Client: The target is acyl carrier protein from Trichuris, and the binder is an antibody Fv.
Target: MPKAGRVFFGHKPPYTMKTVRDRVLLVLQLYDKINPDKLTLSSHFTNDLGLDSLDQVEVIMAMEEEFGFEIPPADGELLMTPGDIVKYVCRKEDVYE
Starting heavy and light chains: VH: DVQLQESGPSLVKPSQTLSLTCSVTGDSIGRNFWSWIRKFPGNRLEYMGYVSISGSAVYNPSLKSRISITRDTSKNQYYLDLNSVTTEDTATYYCANVPLQYWGQGTLVTVSA VL: DIVLTQSPATLSVTPGNSVSLSCRASQSVESFLHWYQQKSHESPRLLIKFADELDSGIPSRFSGSGSGTDFTLSINSVETEDFGMYFCQQARSRAFTFGGGTKLEIK

Modelled complex:
């Protein structure tokens, strides 16, 4: 069976739940329309963070750039918290924790 | 892959505005965060601020009254304007993405009467 | 502001020996701490991101450790191309700050 990606050959580091979480939170912290003091894994983008639909598209676009893969609009519409994004990315990158 | 290049004057007089351009290739600037950093004589680095994906900027509080960072997605360029400069603003100025993985070569700007 | 204190300011080492560089934060930055190398007349180069993740293309003799307030960059078997300045940088807040740097020089 193939092993998880080889660290010294990849342009992406081997991900863990922690590293995916840290990257997601960093990107969201940088987004100017999010108040970092309200940012948690469970913060709802609309209800808690006050983002509108354009803002959420920009958030998803930033995640695509960070992780290097496309997120179909149908999938993106279901990502309502940072925790949802972490779970989605972990599934796409075969991270099991 | 991604390349950044600073351009602008190397000499600026006190009280004038320092204006720099960063030209980016290999990525669309509308899809990422882009920053300005400077290095003073004596090897001290200062983060100046960044332009967000939204097109709005976030600034270092110490510079907030004097700094403007803007972008032009059609030219794939972003800009630094620093107003009312003094000799203390003499530094090498760098453009970089966030998280500071890709850096320009840097441009020395001297502020001198 | 989150202040990063790097020590020592200068570290003299004979090539082939190993070294550790320290970065201490004035408050917890969790794992949001990055390390950069800057050689004379060059731009900074990202070495380590998120405290312990080597950036792509960085030699495995570099490693990072720590979380919270105390961080270490280690270089196993220093090579002549490793001499230069090393900076830590916190990304826990949008007001990013750098440490004052450690100069690694030949003994």
């Amino acid at each position: 069976m193939p092993k998880a990606g080889r660290v010294f050959f990849g342009h992406k580091p081997p991900y863990t739940m922690k590293t995916v979480r840290d990257r997601v939170l960093l990107v969201l912290q940088l987004y100017d329309k999010i108040n970092p003091d309200k940012l948690t894994l469970s913060s709802h983008f609309t209800n808690d963070l006050g983002l509108d639909s354009l803002d959420q598209v920009e958030v998803i676009m930033a995640m695509e750039e960070e992780f290097g893969f496309e997120i179909p609009p149908a999938d993106g519409e279901l990502l309502m918290t940072p925790g949802d994004i972490v779970k989605y990315v972990c599934r796409k990158e075969d991270v099991y924790e | 892959d991604v390349q950044l290049q600073e351009s602008g004057p190397s000499l600026v007089k006190p009280s004038q505005t320092l204006s720099l351009t960063c030209s980016v290739t290999g990525d669309s600037i509308g899809r990422n965060f882009w920053s300005w950093i400077r290095k003073f004589p004596g090897n001290r680095l200062e983060y100046m601020g960044y332009v967000s994906i939204s097109g709005s900027a976030v600034y270092n509080p110490s510079l907030k009254s004097r700094i403007s960072i803007t972008r032009d997605t059609s030219k794939n360029q972003y800009y630094l304007d620093l107003n009312s400069v003094t000799t203390e603003d003499t530094a090498t100025y760098y453009c970089a993405n966030v998280p500071l993985q890709y850096w320009g070569q840097g441009t020395l700007v001297t502020v001198s009467a | 502001d989150i202040v990063l204190t790097q020590s020592p300011a200068t570290l003299s080492v004979t090539p082939g020996n190993s070294v550790s560089l320290s970065c201490r934060a004035s408050q917890s930055v969790e794992s949001f701490l990055h390390w950069y190398q800057q050689k004379s007349h060059e731009s900074p180069r990202l070495l380590i991101k998120f405290a312990d993740e080597l950036d792509s293309g960085i030699p495995s003799r570099f490693s990072g450790s720590g979380s919270g307030t105390d961080f270490t960059l280690s270089i196993n078997s220093v090579e002549t191309e490793d001499f230069g300045m090393y900076f830590c940088q916190q990304a826990r807040s949008r007001a990013f700050t750098f440490g004052g740097g450690t100069k690694l020089e030949i003994k």
Residues are numbered sequentially along each chain.

Consultant: Everything said here about binding, structures and outcomes alike, is inferred by computation and has not been observed in an experiment.

Client: Start with heavy S54→N, in CDR-H2. What does that swap do?

Consultant: It is expected to hurt. In the starting design, heavy S54 hydrogen-bonds to the target's D32. N54 makes only slight contact with D32 and E58, and the binder's pose shifts. Heavy S56 picks up a bond to D32, but heavy S52 loses its own, and heavy R31 no longer packs on the target's M61. The larger amide probably fits this spot less well than the small hydroxyl. The starting design remains the incumbent.

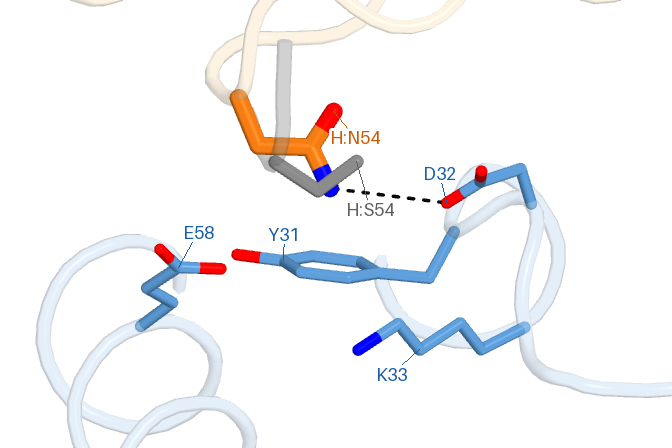
Heavy S54→N, old side chain in gray and new one in orange, with the target's Y31, D32, K33 and E58 in blue. Each close-up shows one of several predicted models, with close polar atoms joined by dashes; only those that persist from model to model count as bonds in the text.

Client: Next, heavy L100→F in CDR-H3, on the same incumbent?

Consultant: Predicted binding is essentially unchanged. Neither L100 nor F100 holds a steady contact with the target, which likely explains why the added aromatic bulk matters so little. Heavy V58 gains some packing on the target's D32, without visible benefit. The swap is not carried forward.

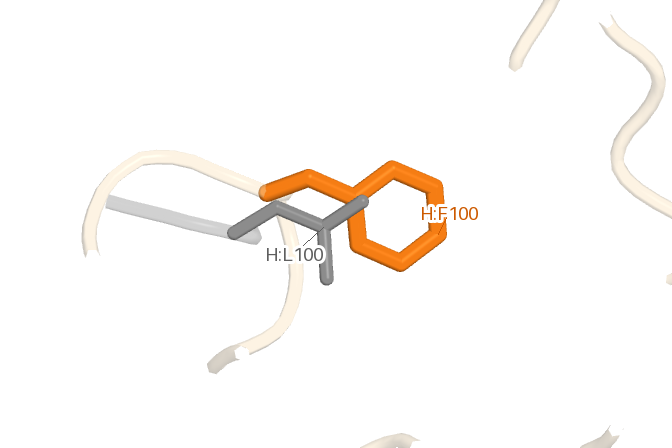
Heavy L100→F, with no target residue close enough to be drawn.

Client: What about two swaps together, heavy Y50→L in CDR-H2 and light S31→A in CDR-L1?

Consultant: The predicted effect is strongly negative. In the incumbent, heavy Y50 packs on the target's L30 and its side chain hydrogen-bonds to that residue's backbone, while light S31 hydrogen-bonds to the target's K18 and D22. Neither leucine nor alanine has a side chain that can hydrogen-bond, so both sets of bonds are probably lost. The model gives no reliable placement for this design, though, and the damage can't be divided between the swaps. The incumbent stands.

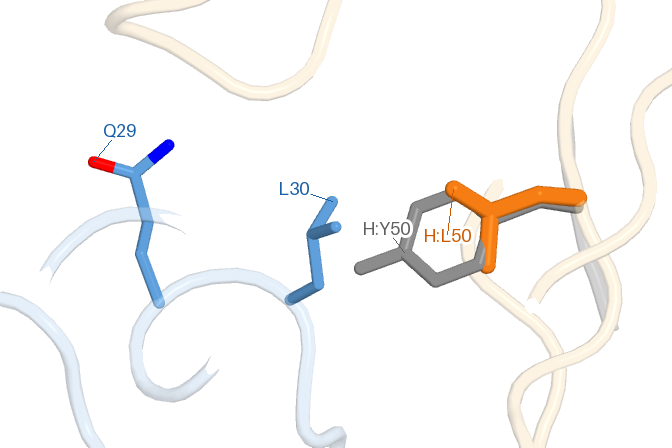
Heavy Y50→L laid onto the earlier design's pose, with the target's Q29 and L30.

Client: And heavy Y50→F by itself?

Consultant: Predicted binding is greatly reduced. F50 still packs on the target's L30, but the hydrogen bond to the L30 backbone is gone. Phenylalanine is tyrosine without its hydroxyl, so that lost bond is the likeliest reason. Y50 stays.

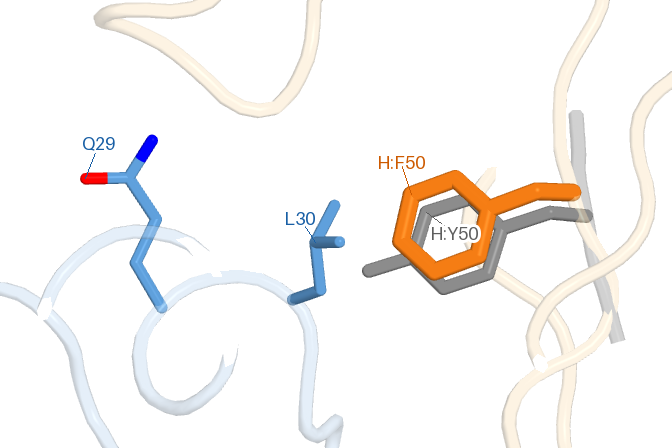
Heavy Y50→F, with the target's Q29 and L30.

Client: Return to light S31 in CDR-L1, this time S31→D alone?

Consultant: That swap is expected to hurt. D31 gains a salt bridge with the target's K18, but it also sits near D22, another acid, where the serine hydrogen-bonds to both. Repulsion from D22 may cancel what K18 offers. Heavy R31 also loses its packing on the target's M61. The incumbent keeps S31.

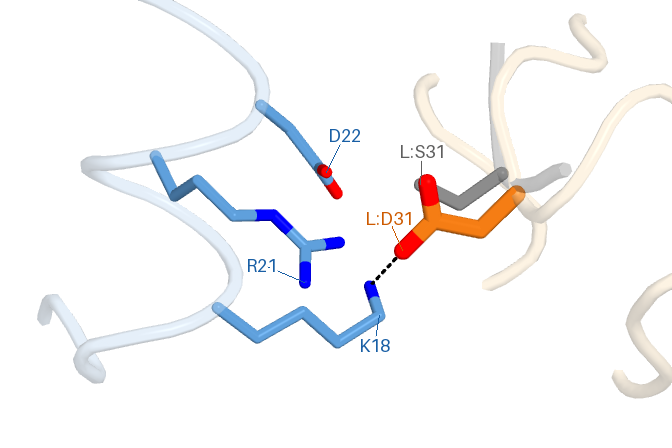
Light S31→D, with the target's K18, R21 and D22.

Client: Consider heavy D27→L in CDR-H1 together with heavy S52→N in CDR-H2.

Consultant: Predicted binding is much reduced. Heavy D27 sits close to the target's E65, a like charge, and L27 removes that clash but scarcely meets E65. N52 keeps the serine's hydrogen bond to the target's D32 and its packing there. The contacts don't explain so large a loss, and the pair leaves open which swap is responsible. Neither is kept.

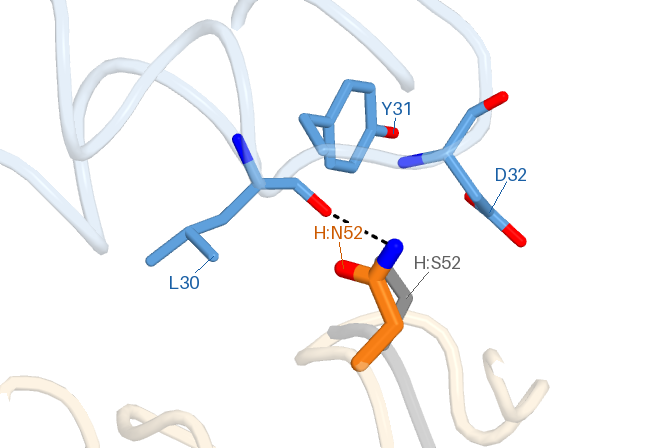
Heavy S52→N, with the target's L30, Y31 and D32.

Client: How about heavy S54→G in CDR-H2 with light S93→N in CDR-L3?

Consultant: The predicted effect is strongly negative. G54 has no side chain to replace the serine's hydrogen bond to the target's D32, which may be part of the problem. Heavy S56 does form a bond to D32 as the pose shifts. At light 93, both serine and asparagine only brush the target's Q29, so little is visible there. With two swaps at once, the blame stays shared, and the incumbent is unchanged.

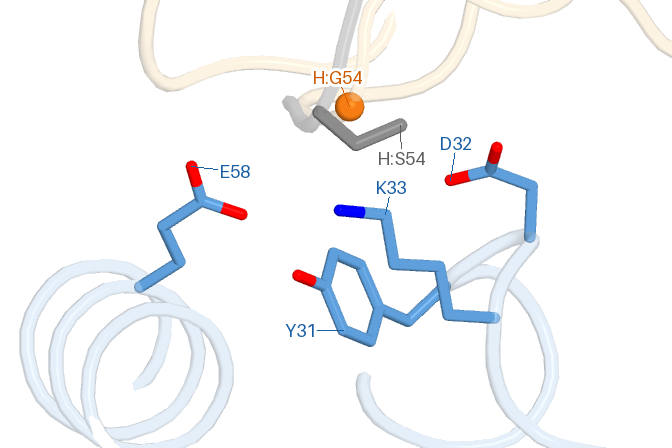
Heavy S54→G, with the target's Y31, D32, K33 and E58.

Client: Heavy S52→N again, now with light F96→I in CDR-L3?

Consultant: This pair is expected to hurt badly. In the incumbent, heavy S52 bonds to and packs on the target's D32, while light F96 packs on L30. The model can't place the new design with confidence, so its contacts explain nothing, and neither swap can be singled out. Both are dropped.

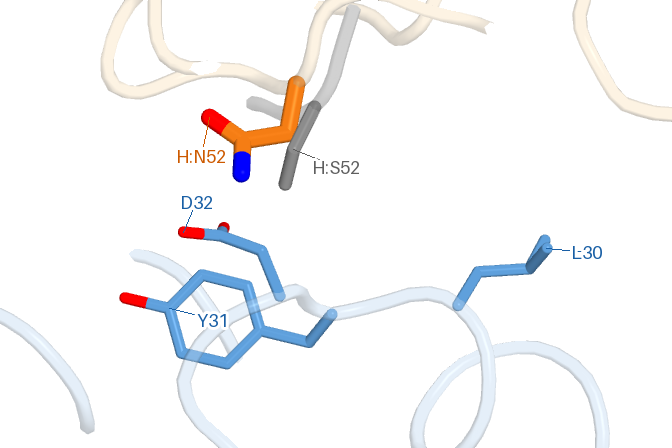
Heavy S52→N laid onto the earlier design's pose, with the target's L30, Y31 and D32.

Client: Then light F96→Y, paired with heavy V58→L in CDR-H2?

Consultant: Predicted binding is sharply reduced. Y96 only grazes the target's Q29 and L30, where F96 packs firmly on L30. Heavy V58 touches D32 lightly, and L58 has no steady contact. The pose shifts as well, costing heavy R31 its packing on the target's M61 and heavy F33 its packing on Y31. The added hydroxyl may suit the greasy L30 poorly, but the pairing prevents a firm verdict. The incumbent holds.

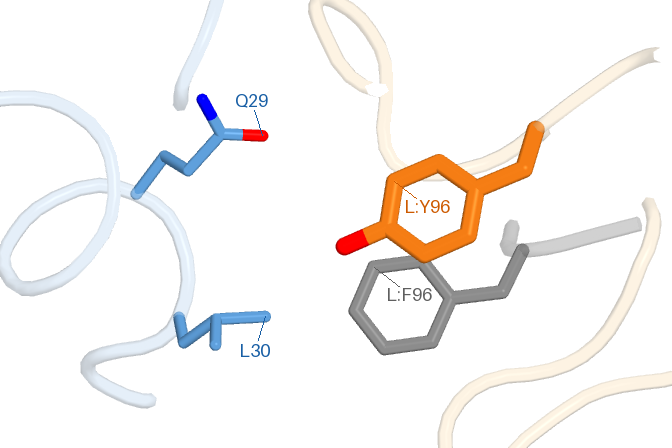
Light F96→Y, with the target's Q29 and L30.

Client: Does heavy Y50→W in CDR-H2 fare differently from the other swaps there?

Consultant: It is also expected to hurt, though less severely than phenylalanine. W50 packs on the target's L30 but doesn't keep the tyrosine's hydrogen bond to the L30 backbone. The pose shifts, bringing heavy P99 onto the target's F8 while heavy R31 and F33 lose packing on M61 and Y31. Aromatic bulk alone seems insufficient here. Y50 remains.

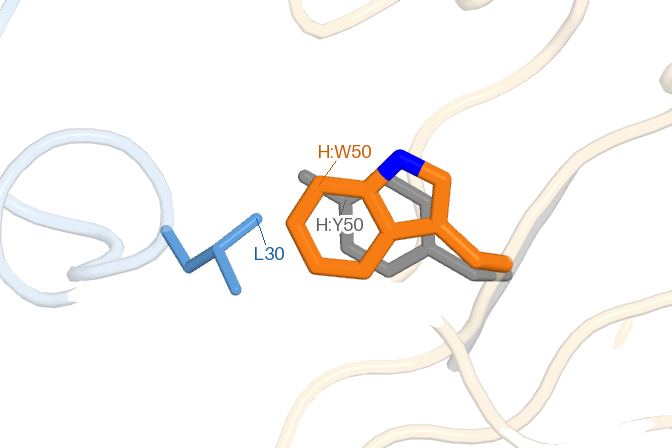
Heavy Y50→W, with the old binder laid onto the new pose and the target's L30 drawn.

Client: And light F96→M alone, in CDR-L3?

Consultant: Predicted binding is improved. Oddly, M96 touches the target's L30 only lightly, where the phenylalanine packs on it. The listed contacts therefore don't account for the gain. Methionine is flexible and still nonpolar, which may help it settle there. This design becomes the incumbent, and M96 is carried forward.

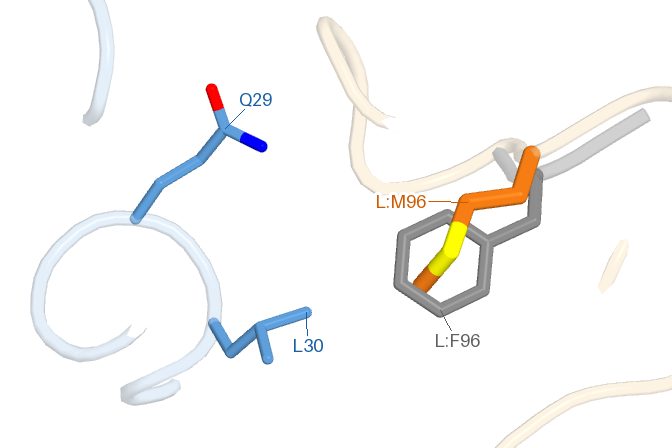
Light F96→M, with the target's Q29 and L30.

Client: On that new incumbent, try heavy S54→T in CDR-H2 with light R92→K in CDR-L3.

Consultant: Predicted binding is about the same. T54 keeps the hydrogen bond to the target's D32 and adds packing on Y31, D32 and K33. K92 keeps its backbone bond to the target's Q29 but loses the arginine's side-chain bond, and heavy R31 loses a salt bridge with E64. Gains and losses may offset one another, though the pair hides each swap's share. Neither is carried forward.

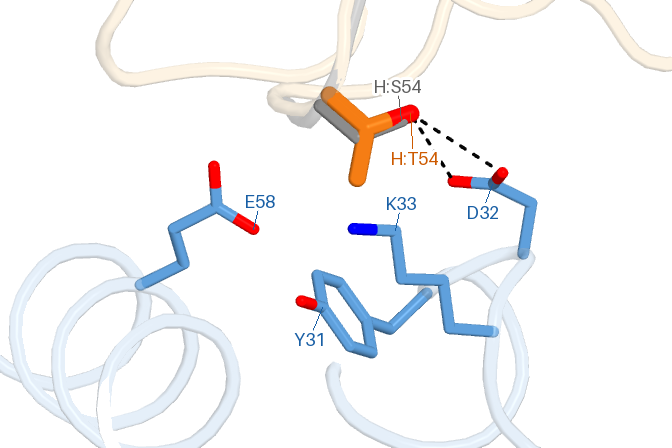
Heavy S54→T, with the target's Y31, D32, K33 and E58.

Client: What of heavy F33→L in CDR-H1 with heavy S54→D in CDR-H2?

Consultant: The predicted effect is strongly negative. F33 packs on the target's V27, L30 and Y31, whereas L33 lands on G5 in a shifted pose. D54 replaces a hydrogen bond to the target's D32 with a like charge nearby, and that repulsion plausibly contributes. Heavy R31 also loses its salt bridge with E64. The swaps can't be separated, and the incumbent stays as it is.

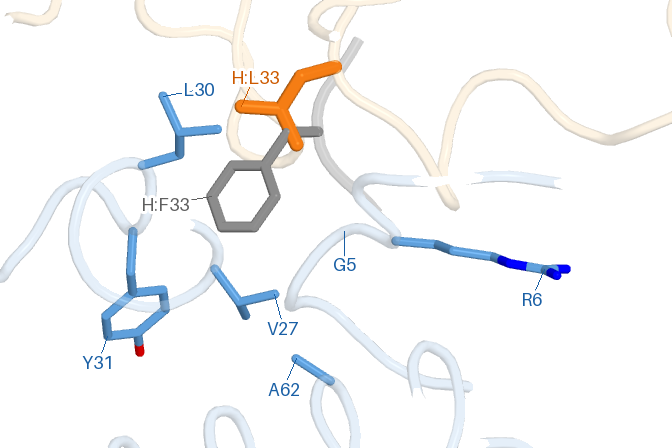
Heavy F33→L, with the target's G5, R6, V27, L30, Y31 and A62.

Client: Now heavy P99→L in CDR-H3 with light A91→V in CDR-L3?

Consultant: Predicted binding is improved. P99 hardly meets the target's L26, while L99 packs on it. V91 packs there too and keeps the alanine's backbone hydrogen bond to Q29. Larger nonpolar side chains from both chains probably cover L26 better, though their separate contributions are unknown. Both swaps join M96 in the new incumbent.

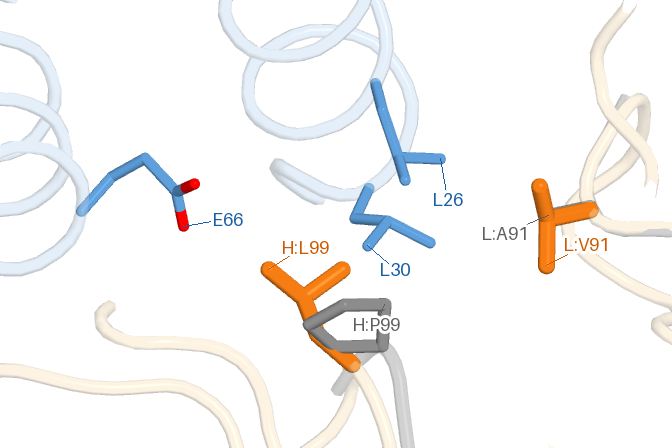
Heavy P99→L and light A91→V, with the target's L26, L30 and E66.

Client: Against that incumbent, heavy V98→M in CDR-H3 with light F50→Y in CDR-L2?

Consultant: This design is expected to do far worse. M98 packs on the target's L30, as V98 does. Y50 in the light chain still packs on D22, R23 and L26, but the backbone hydrogen bond to K18 disappears, and heavy L99 loses its packing on L26. Those losses may matter, but the pair doesn't show which swap causes them. Neither is kept.

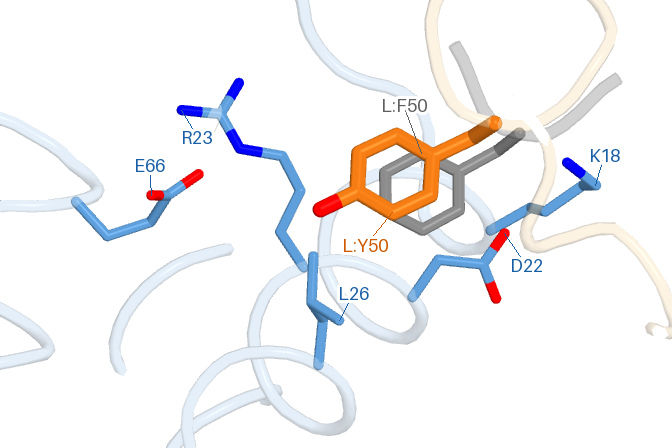
Light F50→Y, with the target's K18, D22, R23, L26 and E66.

Client: Which design is best overall, then?

Consultant: The one carrying light F96→M, heavy P99→L and light A91→V. Its predicted binding is much improved over the starting design.
Final heavy and light chains: VH: DVQLQESGPSLVKPSQTLSLTCSVTGDSIGRNFWSWIRKFPGNRLEYMGYVSISGSAVYNPSLKSRISITRDTSKNQYYLDLNSVTTEDTATYYCANVLLQYWGQGTLVTVSA VL: DIVLTQSPATLSVTPGNSVSLSCRASQSVESFLHWYQQKSHESPRLLIKFADELDSGIPSRFSGSGSGTDFTLSINSVETEDFGMYFCQQVRSRAMTFGGGTKLEIK

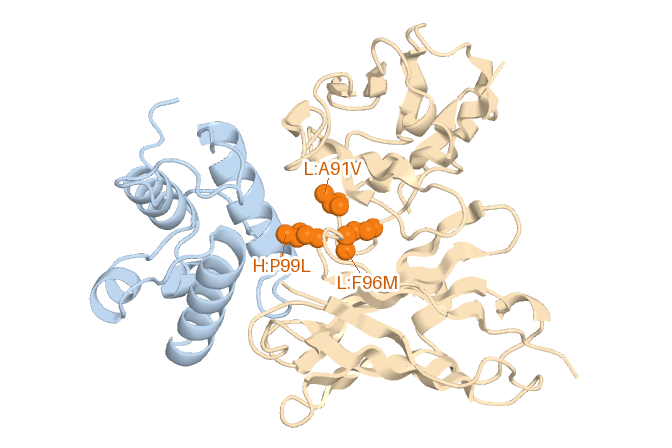
The whole final complex, target in pale blue and binder in pale orange, with the changed side chains as orange spheres.

Client: What does this target want from a binder?

Consultant: The predictions favor a nonpolar center with polar contacts around it. At the target's L30, keep heavy Y50: leucine, phenylalanine and tryptophan all do worse there, although leucine is tested only in a pair. An aromatic ring that also hydrogen-bonds to the L30 backbone looks best. At the target's L26, favor nonpolar bulk from heavy L99 and light V91, which are supported only as a pair. Light 96 favors methionine, for reasons the contacts leave unclear.

Near the target's D32, keep heavy S52 and S54, small side chains with a hydroxyl. Threonine at 54 appears tolerable in its pair. Asparagine there is unfavorable, and glycine and aspartate fare badly in pairs. Light S31 suits the space between K18 and D22 better than an acid does. Heavy R31 with E64, and light E53 with R23, pair opposite charges and are worth preserving, though no swap tests them directly. Avoid placing acids beside the target's acids, and don't trade away a hydrogen bond for bulk alone.